# Fitting an antibody to a bacterial antitoxin

The surface this antibody covers on its target, a putative HTH domain antitoxin from bacteria, consists mainly of helices and the extended loop between them. It mixes hydrophobic patches, charged side chains and exposed backbone.

Target sequence: MRVAVDLPNDFVEMLTEQAIAKEMRLAYALSLFKDARITIAKAAELAGITIYEFMAACKANRIPVIEVSREELVQELQSIGRHP

Starting antibody Fv: VH: EVQLVESGGGLVQPGGSLRLSCAASGFTFSNYLMNWVRQAPGKGLEWVGEIAGVLGIITTHYAESVKGRFTISRDDSKNSLYLQMNSLKTEDTAVYYCARDSNNPGGGGFPPTYFDPWGQGTTVTVSS VL: DIVMTQTPLSLSVTPGQPASISCKSSQSVLFMIDISELNWVLQKPGQSPQRLIYEASNRFSGVPDRFSGSGSGTDFTLKISRVEAEDVGVYYCMQDVSLPTFGQGTKLEIK

In silico complex, binder last:
Amino acid sequence: MRVAVDLPNDFVEMLTEQAIAKEMRLAYALSLFKDARITIAKAAELAGITIYEFMAACKANRIPVIEVSREELVQELQSIGRHP
Amino acid sequence: EVQLVESGGGLVQPGGSLRLSCAASGFTFSNYLMNWVRQAPGKGLEWVGEIAGVLGIITTHYAESVKGRFTISRDDSKNSLYLQMNSLKTEDTAVYYCARDSNNPGGGGFPPTYFDPWGQGTTVTVSS
Amino acid sequence: DIVMTQTPLSLSVTPGQPASISCKSSQSVLFMIDISELNWVLQKPGQSPQRLIYEASNRFSGVPDRFSGSGSGTDFTLKISRVEAEDVGVYYCMQDVSLPTFGQGTKLEIK
Repeated sequence: MRVAVDLPNDFVEMLTEQAIAKEMRLAYALSLFKDARITIAKAAELAGITIYEFMAACKANRIPVIEVSREELVQELQSIGRHP
Repeated sequence: EVQLVESGGGLVQPGGSLRLSCAASGFTFSNYLMNWVRQAPGKGLEWVGEIAGVLGIITTHYAESVKGRFTISRDDSKNSLYLQMNSLKTEDTAVYYCARDSNNPGGGGFPPTYFDPWGQGTTVTVSS
Repeated sequence: DIVMTQTPLSLSVTPGQPASISCKSSQSVLFMIDISELNWVLQKPGQSPQRLIYEASNRFSGVPDRFSGSGSGTDFTLKISRVEAEDVGVYYCMQDVSLPTFGQGTKLEIK
């Protein structure tokens, strides 16, 4: 689903539309994940990044990933050929 | 081989400013969350702030004691971390360390997180 | 902020004897269900801090096996089975799940 939003130019004039969209998707995914409204896998998909990249964003924003074990994450990534 | 070297410390009067640098070598600097930690004379360690760059997005956090006065920045092309200290107080007198957080999603080093390495420290003295 | 409380703050030990340091956090320091972001750091006299233990119980390479960490969530312990002269310094626990905070430090001395 595509959603159009109007943003004041003085907040975004140094950025491309693609960069703005990526940042907005990541921010939204982090918010939904922090509030336990979506799983980590769904949050990574929403942000358009790998689960490892999403966990790095969680760490940078000080959001714990309490429902996932290290073993489960490693096994899941190995089964789909993603990096550890 | 992985090293952090702080510089820029010195004597400054209350209300003054000082800029610290931390030069990194032996690792892909842009992949890591970086920290500043300080230690007042005869006291324990106090975290000052952090800077992370994830997917090109810069995130910073500061201890309440320095918020609004200190600014952390990084220049990935120079493998350098900076601490701009403004409105300095005598309470800011300390040895300042930079430290790498092990958080390295781009290099596969996630999720263990710890500070390694630490720099050797640079001394800031705020005195009239 | 998560407050880290160490006990004791000072410890004097006869060489060859065990030592134990407690660290308690005001809130859980779990980042993942099986990972506590609790680290132990040693600062030897006149030196910068150095890593010792991560994730509550894992020794860094080069750390002697006489050092062991245990605990999860809020209660943590660092043990040295046989204290040696090179172990002198100040030991800090720290959490890295929220904005990093350190314990007050425990000064280890030789009797």

H: and L: mark the antibody's heavy and light chains, target residues have no prefix, and each chain is numbered sequentially. All structures and binding effects here come from computation, not experiment. Each candidate is compared with the parent sequence, the best design so far.

## 1. What do L:M32N and L:P100Y do together?

Computed binding goes down. In the parent sequence, L:M32 in CDR-L1 nestles against M55, V65, V68, S69 and R70, while L:P100 in CDR-L3 rests on R62. Polar asparagine may suit that partly hydrophobic patch poorly, but the candidate cannot be placed reliably on the target, and neither mutation can be blamed alone.

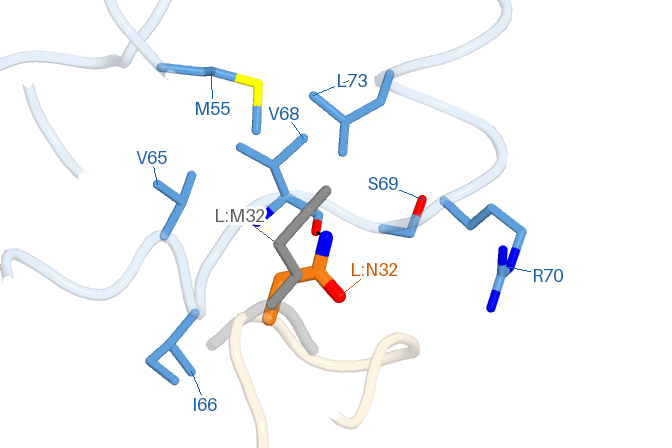
L:M32N, with the old side chain gray, the new one orange, and target residues including M55, V65 and V68 blue. In every panel, a dashed line is a polar contact in that particular model; the text follows the consensus of the predictions, so the two can differ.

## 2. How does L:I33R fare in CDR-L1?

L:I33R is predicted to boost binding and is carried forward. Isoleucine touches V68 and S69 and pairs its backbone with I66 and V68. Arginine gives up the I66 bond but adds a hydrogen bond to the E67 backbone and a salt bridge with E72. Its positive charge plausibly complements this acidic stretch.

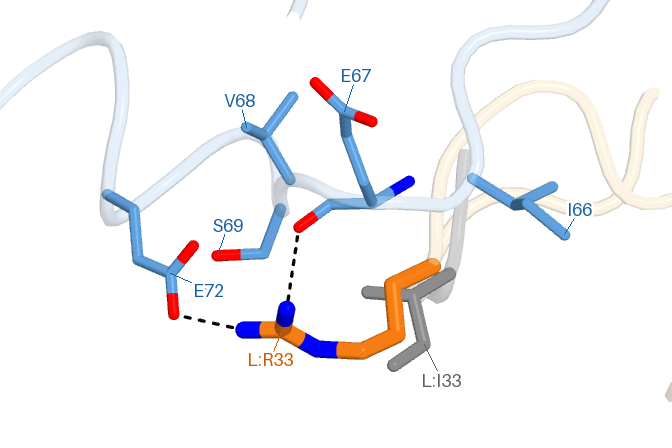
L:I33R beside target residues E67, V68, S69 and E72.

## 3. What does H:N104L change in CDR-H3?

Computed binding goes up, and H:N104L joins the parent sequence. Asparagine has no consistent partner on the target, whereas leucine lies against A56 and K59, probably burying more nonpolar surface. Nearby, H:F110 gains a backbone hydrogen bond to R70, which may also help.

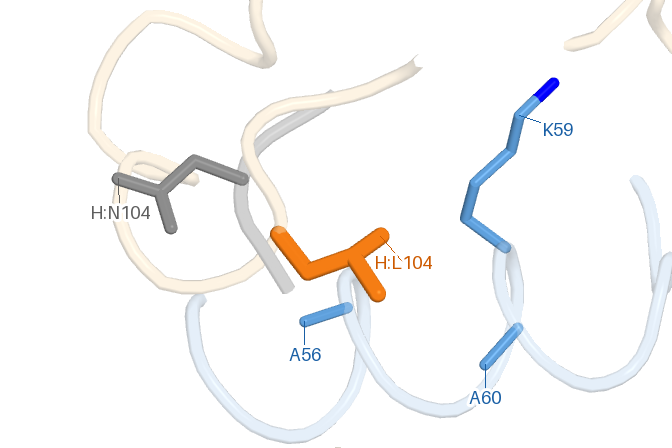
H:N104L with target residues A56, K59 and A60.

## 4. What happens with L:R33M?

This mutation is predicted to diminish binding, so arginine stays. Methionine pairs its backbone with I66 and V68 and touches E67 and S69, but loses the E72 salt bridge and the E67 hydrogen bond. Taken with the isoleucine result, this suggests that arginine's polar tip matters more than length alone.

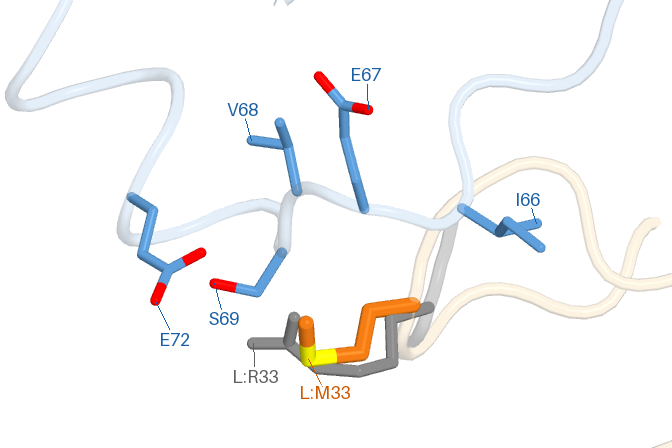
L:R33M along the target stretch from I66 to E72.

## 5. How does the interface respond to H:D101R?

Computed binding goes down sharply. This CDR-H3 aspartate forms a salt bridge with R62, and arginine puts a positive charge beside that same residue. Attraction likely turns into repulsion, and H:S102 and H:L104 also lose touch with K59.

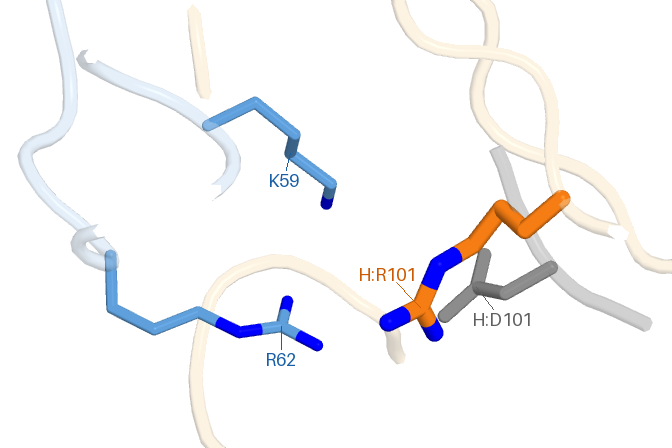
H:D101R near target residues K59 and R62.

## 6. What comes of pairing H:G108L with H:Y114P?

The pair is predicted to boost binding, and both CDR-H3 mutations are kept. Where glycine only grazes Y52, H:L108 hydrogen-bonds to it through its backbone and leans on L73. H:G106 gains a backbone bond to R70, and H:L104 trades K59 for Y52 and M55.

Neither H:Y114 nor H:P114 steadily contacts the target, though proline could influence the loop's shape. The credit cannot be divided between the mutations.

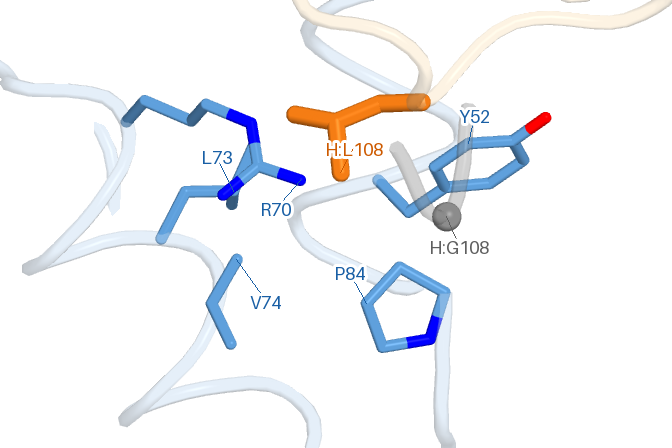
H:G108L among target residues Y52, R70, L73 and V74.

## 7. Does L:L99R make a difference?

Computed binding is about the same, and the parent sequence stays. Leucine and arginine alike only brush R62 from this CDR-L3 position. The side chain seems too peripheral for its charge to count for much.

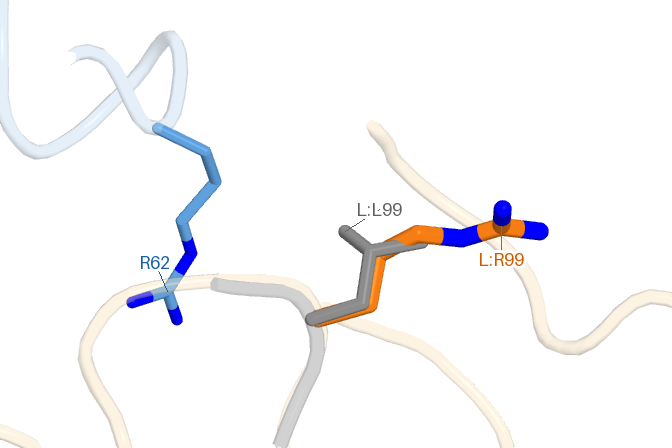
L:L99R next to target residue R62.

## 8. Where does L:F31I lead?

It sends computed binding down. Phenylalanine in CDR-L1 spans K59, P64 and V65, while isoleucine's side chain rests only on P64. The backbone still bonds to V65 and now also to I66, so the likely cost is losing the ring's broad surface.

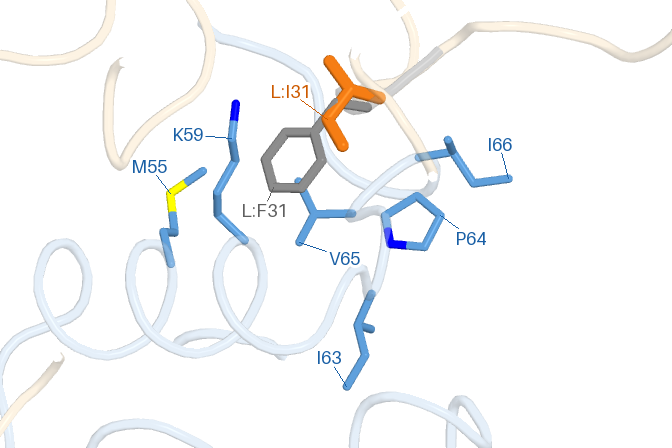
L:F31I with target residues K59, P64, V65 and I66.

## 9. What is the effect of L:D34Q?

L:D34Q is predicted to diminish binding greatly. The CDR-L1 aspartate sits against S69 and R70 and hydrogen-bonds to the R70 backbone. Glutamine bonds to E71 instead, and L:F31 slips off K59 and P64. A short acidic side chain probably suits the start of this helix, where backbone NH groups tend to be exposed.

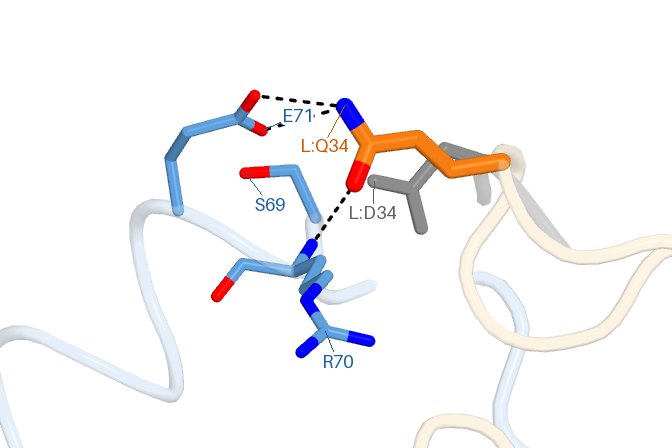
L:D34Q beside target residues S69, R70 and E71.

## 10. How does H:T59R play out in CDR-H2?

Computed binding hardly moves, so threonine stays. Arginine replaces glancing contact with A60 and N61 with a hydrogen bond to N61. Meanwhile H:V54 loses A56 and L:V97 loses P64, which may cancel any benefit.

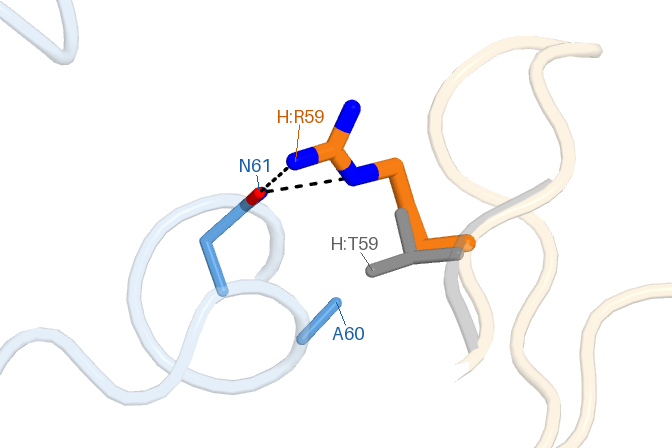
H:T59R near target residues A60 and N61.

## 11. What follows from H:L108V?

Predicted binding holds level, and leucine is retained. Valine lacks leucine's backbone bond to Y52 but touches V74 and L77 as well as L73. Either hydrophobic side chain appears to suit this face of the helix.

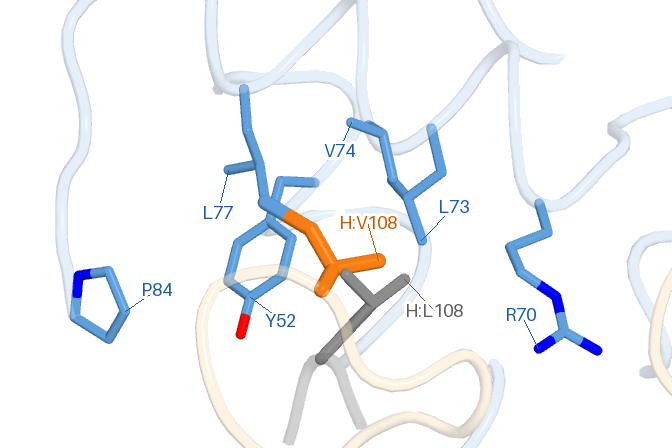
H:L108V with target residues Y52, L73, V74 and L77.

## 12. What does L:D96Y do in CDR-L3?

With L:D96Y, computed binding goes down. Aspartate engages K59 and R62 through salt bridges and backbone hydrogen bonds, while tyrosine retains only the backbone bond to R62. A neutral ring seems a poor substitute for a negative charge beside this basic patch.

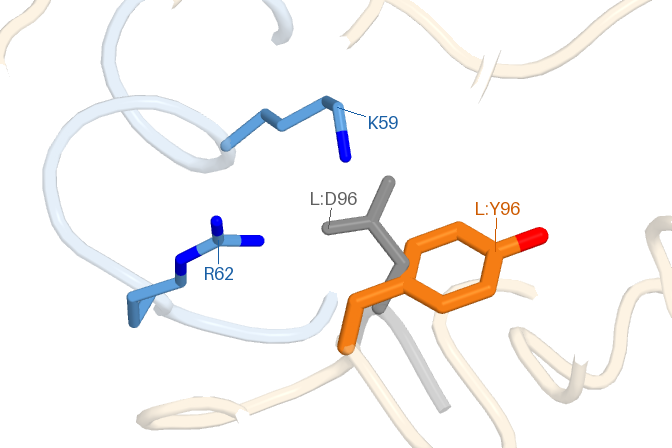
L:D96Y beside target residues K59 and R62.

## 13. How do H:G106A and L:R33P combine?

Together they are predicted to diminish binding. Alanine in CDR-H3 loses glycine's backbone bond to R70. Proline, lacking both a charge and a backbone NH, merely touches I66, where arginine bonds to E67, V68, S69 and E72. Either mutation, or both, could be responsible.

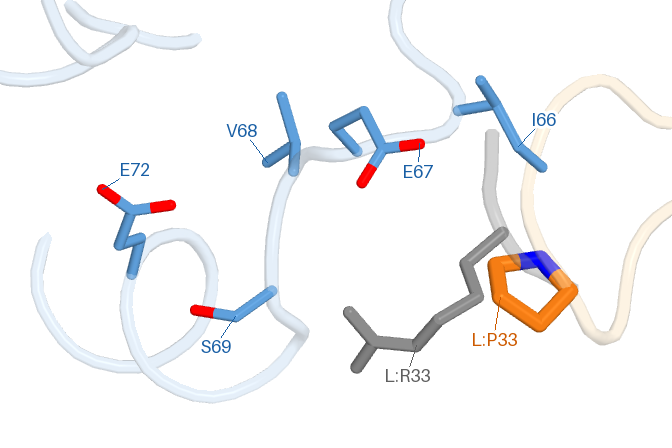
L:R33P alongside target residues I66, E67, V68, S69 and E72.

## 14. What about H:G106K on its own?

Computed binding goes down. Lysine preserves glycine's backbone bond to R70, and L:E55 even gains a salt bridge with that residue, so the contacts do not explain the result. The loop may need glycine's flexibility or small size.

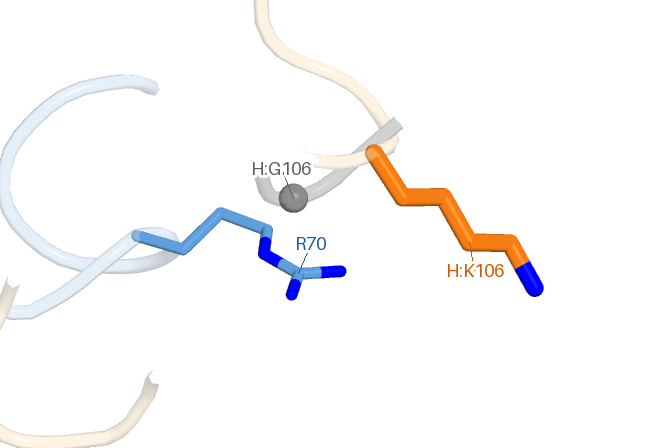
H:G106K next to target residue R70.

## 15. How does L:F31S compare with the parent sequence?

L:F31S is predicted to diminish binding severely. The candidate has no dependable modelled placement, so its contacts are unknown. Small, polar serine presumably cannot cover K59, P64 and V65 as phenylalanine does, which fits the milder loss with isoleucine.

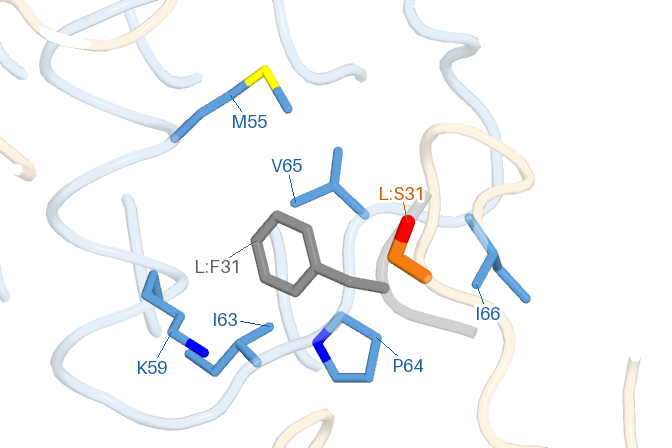
L:F31S laid onto the parent sequence's pose, near target residues K59, P64 and V65.

## 16. What does L:V97F bring?

Computed binding goes down steeply. Valine in CDR-L3 rests on P64, and phenylalanine reaches I66 too. However, L:F31 loses K59, and L:R33 loses its V68 backbone bond and its packing against S69. The larger ring may push CDR-L1 out of position.

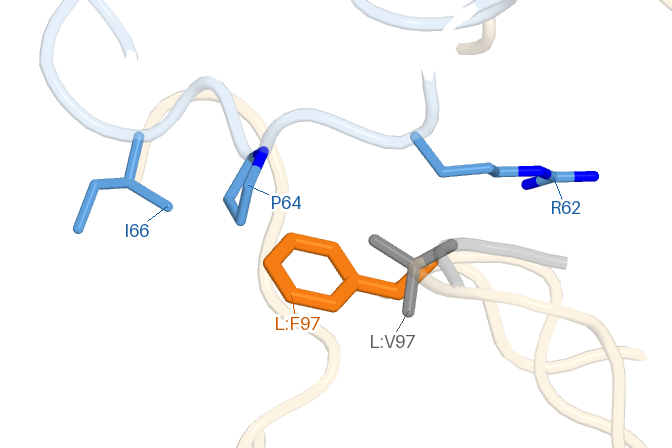
L:V97F with target residues R62, P64 and I66.

## 17. Does L:S98E shift the balance?

Computed binding is essentially unchanged, and serine stays. Its backbone bond from CDR-L3 to R62 gives way to faint contact, and glutamate forms no salt bridge despite the opposite charges. A new backbone bond between L:F31 and I66 may compensate.

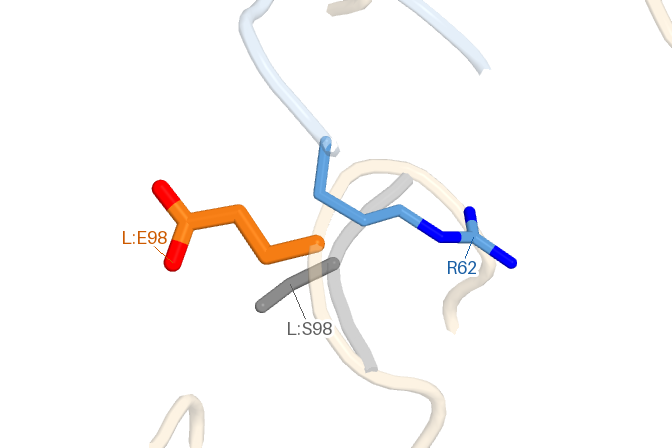
L:S98E near target residue R62.

## What this target wants from a binder

The best design is candidate 6, carrying L:I33R, H:N104L, H:G108L and H:Y114P. Its computed binding is far above the starting antibody's, and its interface is predicted with moderate confidence.

Best design: VH: EVQLVESGGGLVQPGGSLRLSCAASGFTFSNYLMNWVRQAPGKGLEWVGEIAGVLGIITTHYAESVKGRFTISRDDSKNSLYLQMNSLKTEDTAVYYCARDSNLPGGLGFPPTPFDPWGQGTTVTVSS VL: DIVMTQTPLSLSVTPGQPASISCKSSQSVLFMRDISELNWVLQKPGQSPQRLIYEASNRFSGVPDRFSGSGSGTDFTLKISRVEAEDVGVYYCMQDVSLPTFGQGTKLEIK

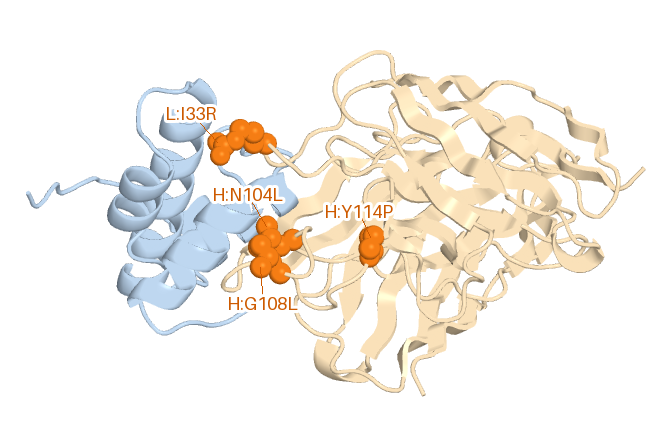
The whole complex, with the target pale blue, the antibody pale orange, and side chains that differ from the start as orange spheres.

Along the target's extended loop, the predictions favor a CDR-L1 that pairs backbone with backbone. Its preferred side chains are an aromatic ring at L:F31 over K59, P64 and V65, a positive charge at L:R33 facing E72, and a short acid at L:D34 by the R70 backbone.

Around K59 and R62, they favor acidic partners, notably H:D101 and L:D96, with the untested H:E50 and L:E37 also forming salt bridges. On the helices they favor hydrophobic CDR-H3 side chains: H:L104 against Y52 and M55, and H:L108 or H:V108 against L73.

The predictions argue against replacing those aspartates with neutral or basic residues, shrinking L:F31, or adding bulk at L:V97 or H:G106. An extra contact seems to be worth having only when the rest of the interface stays well seated.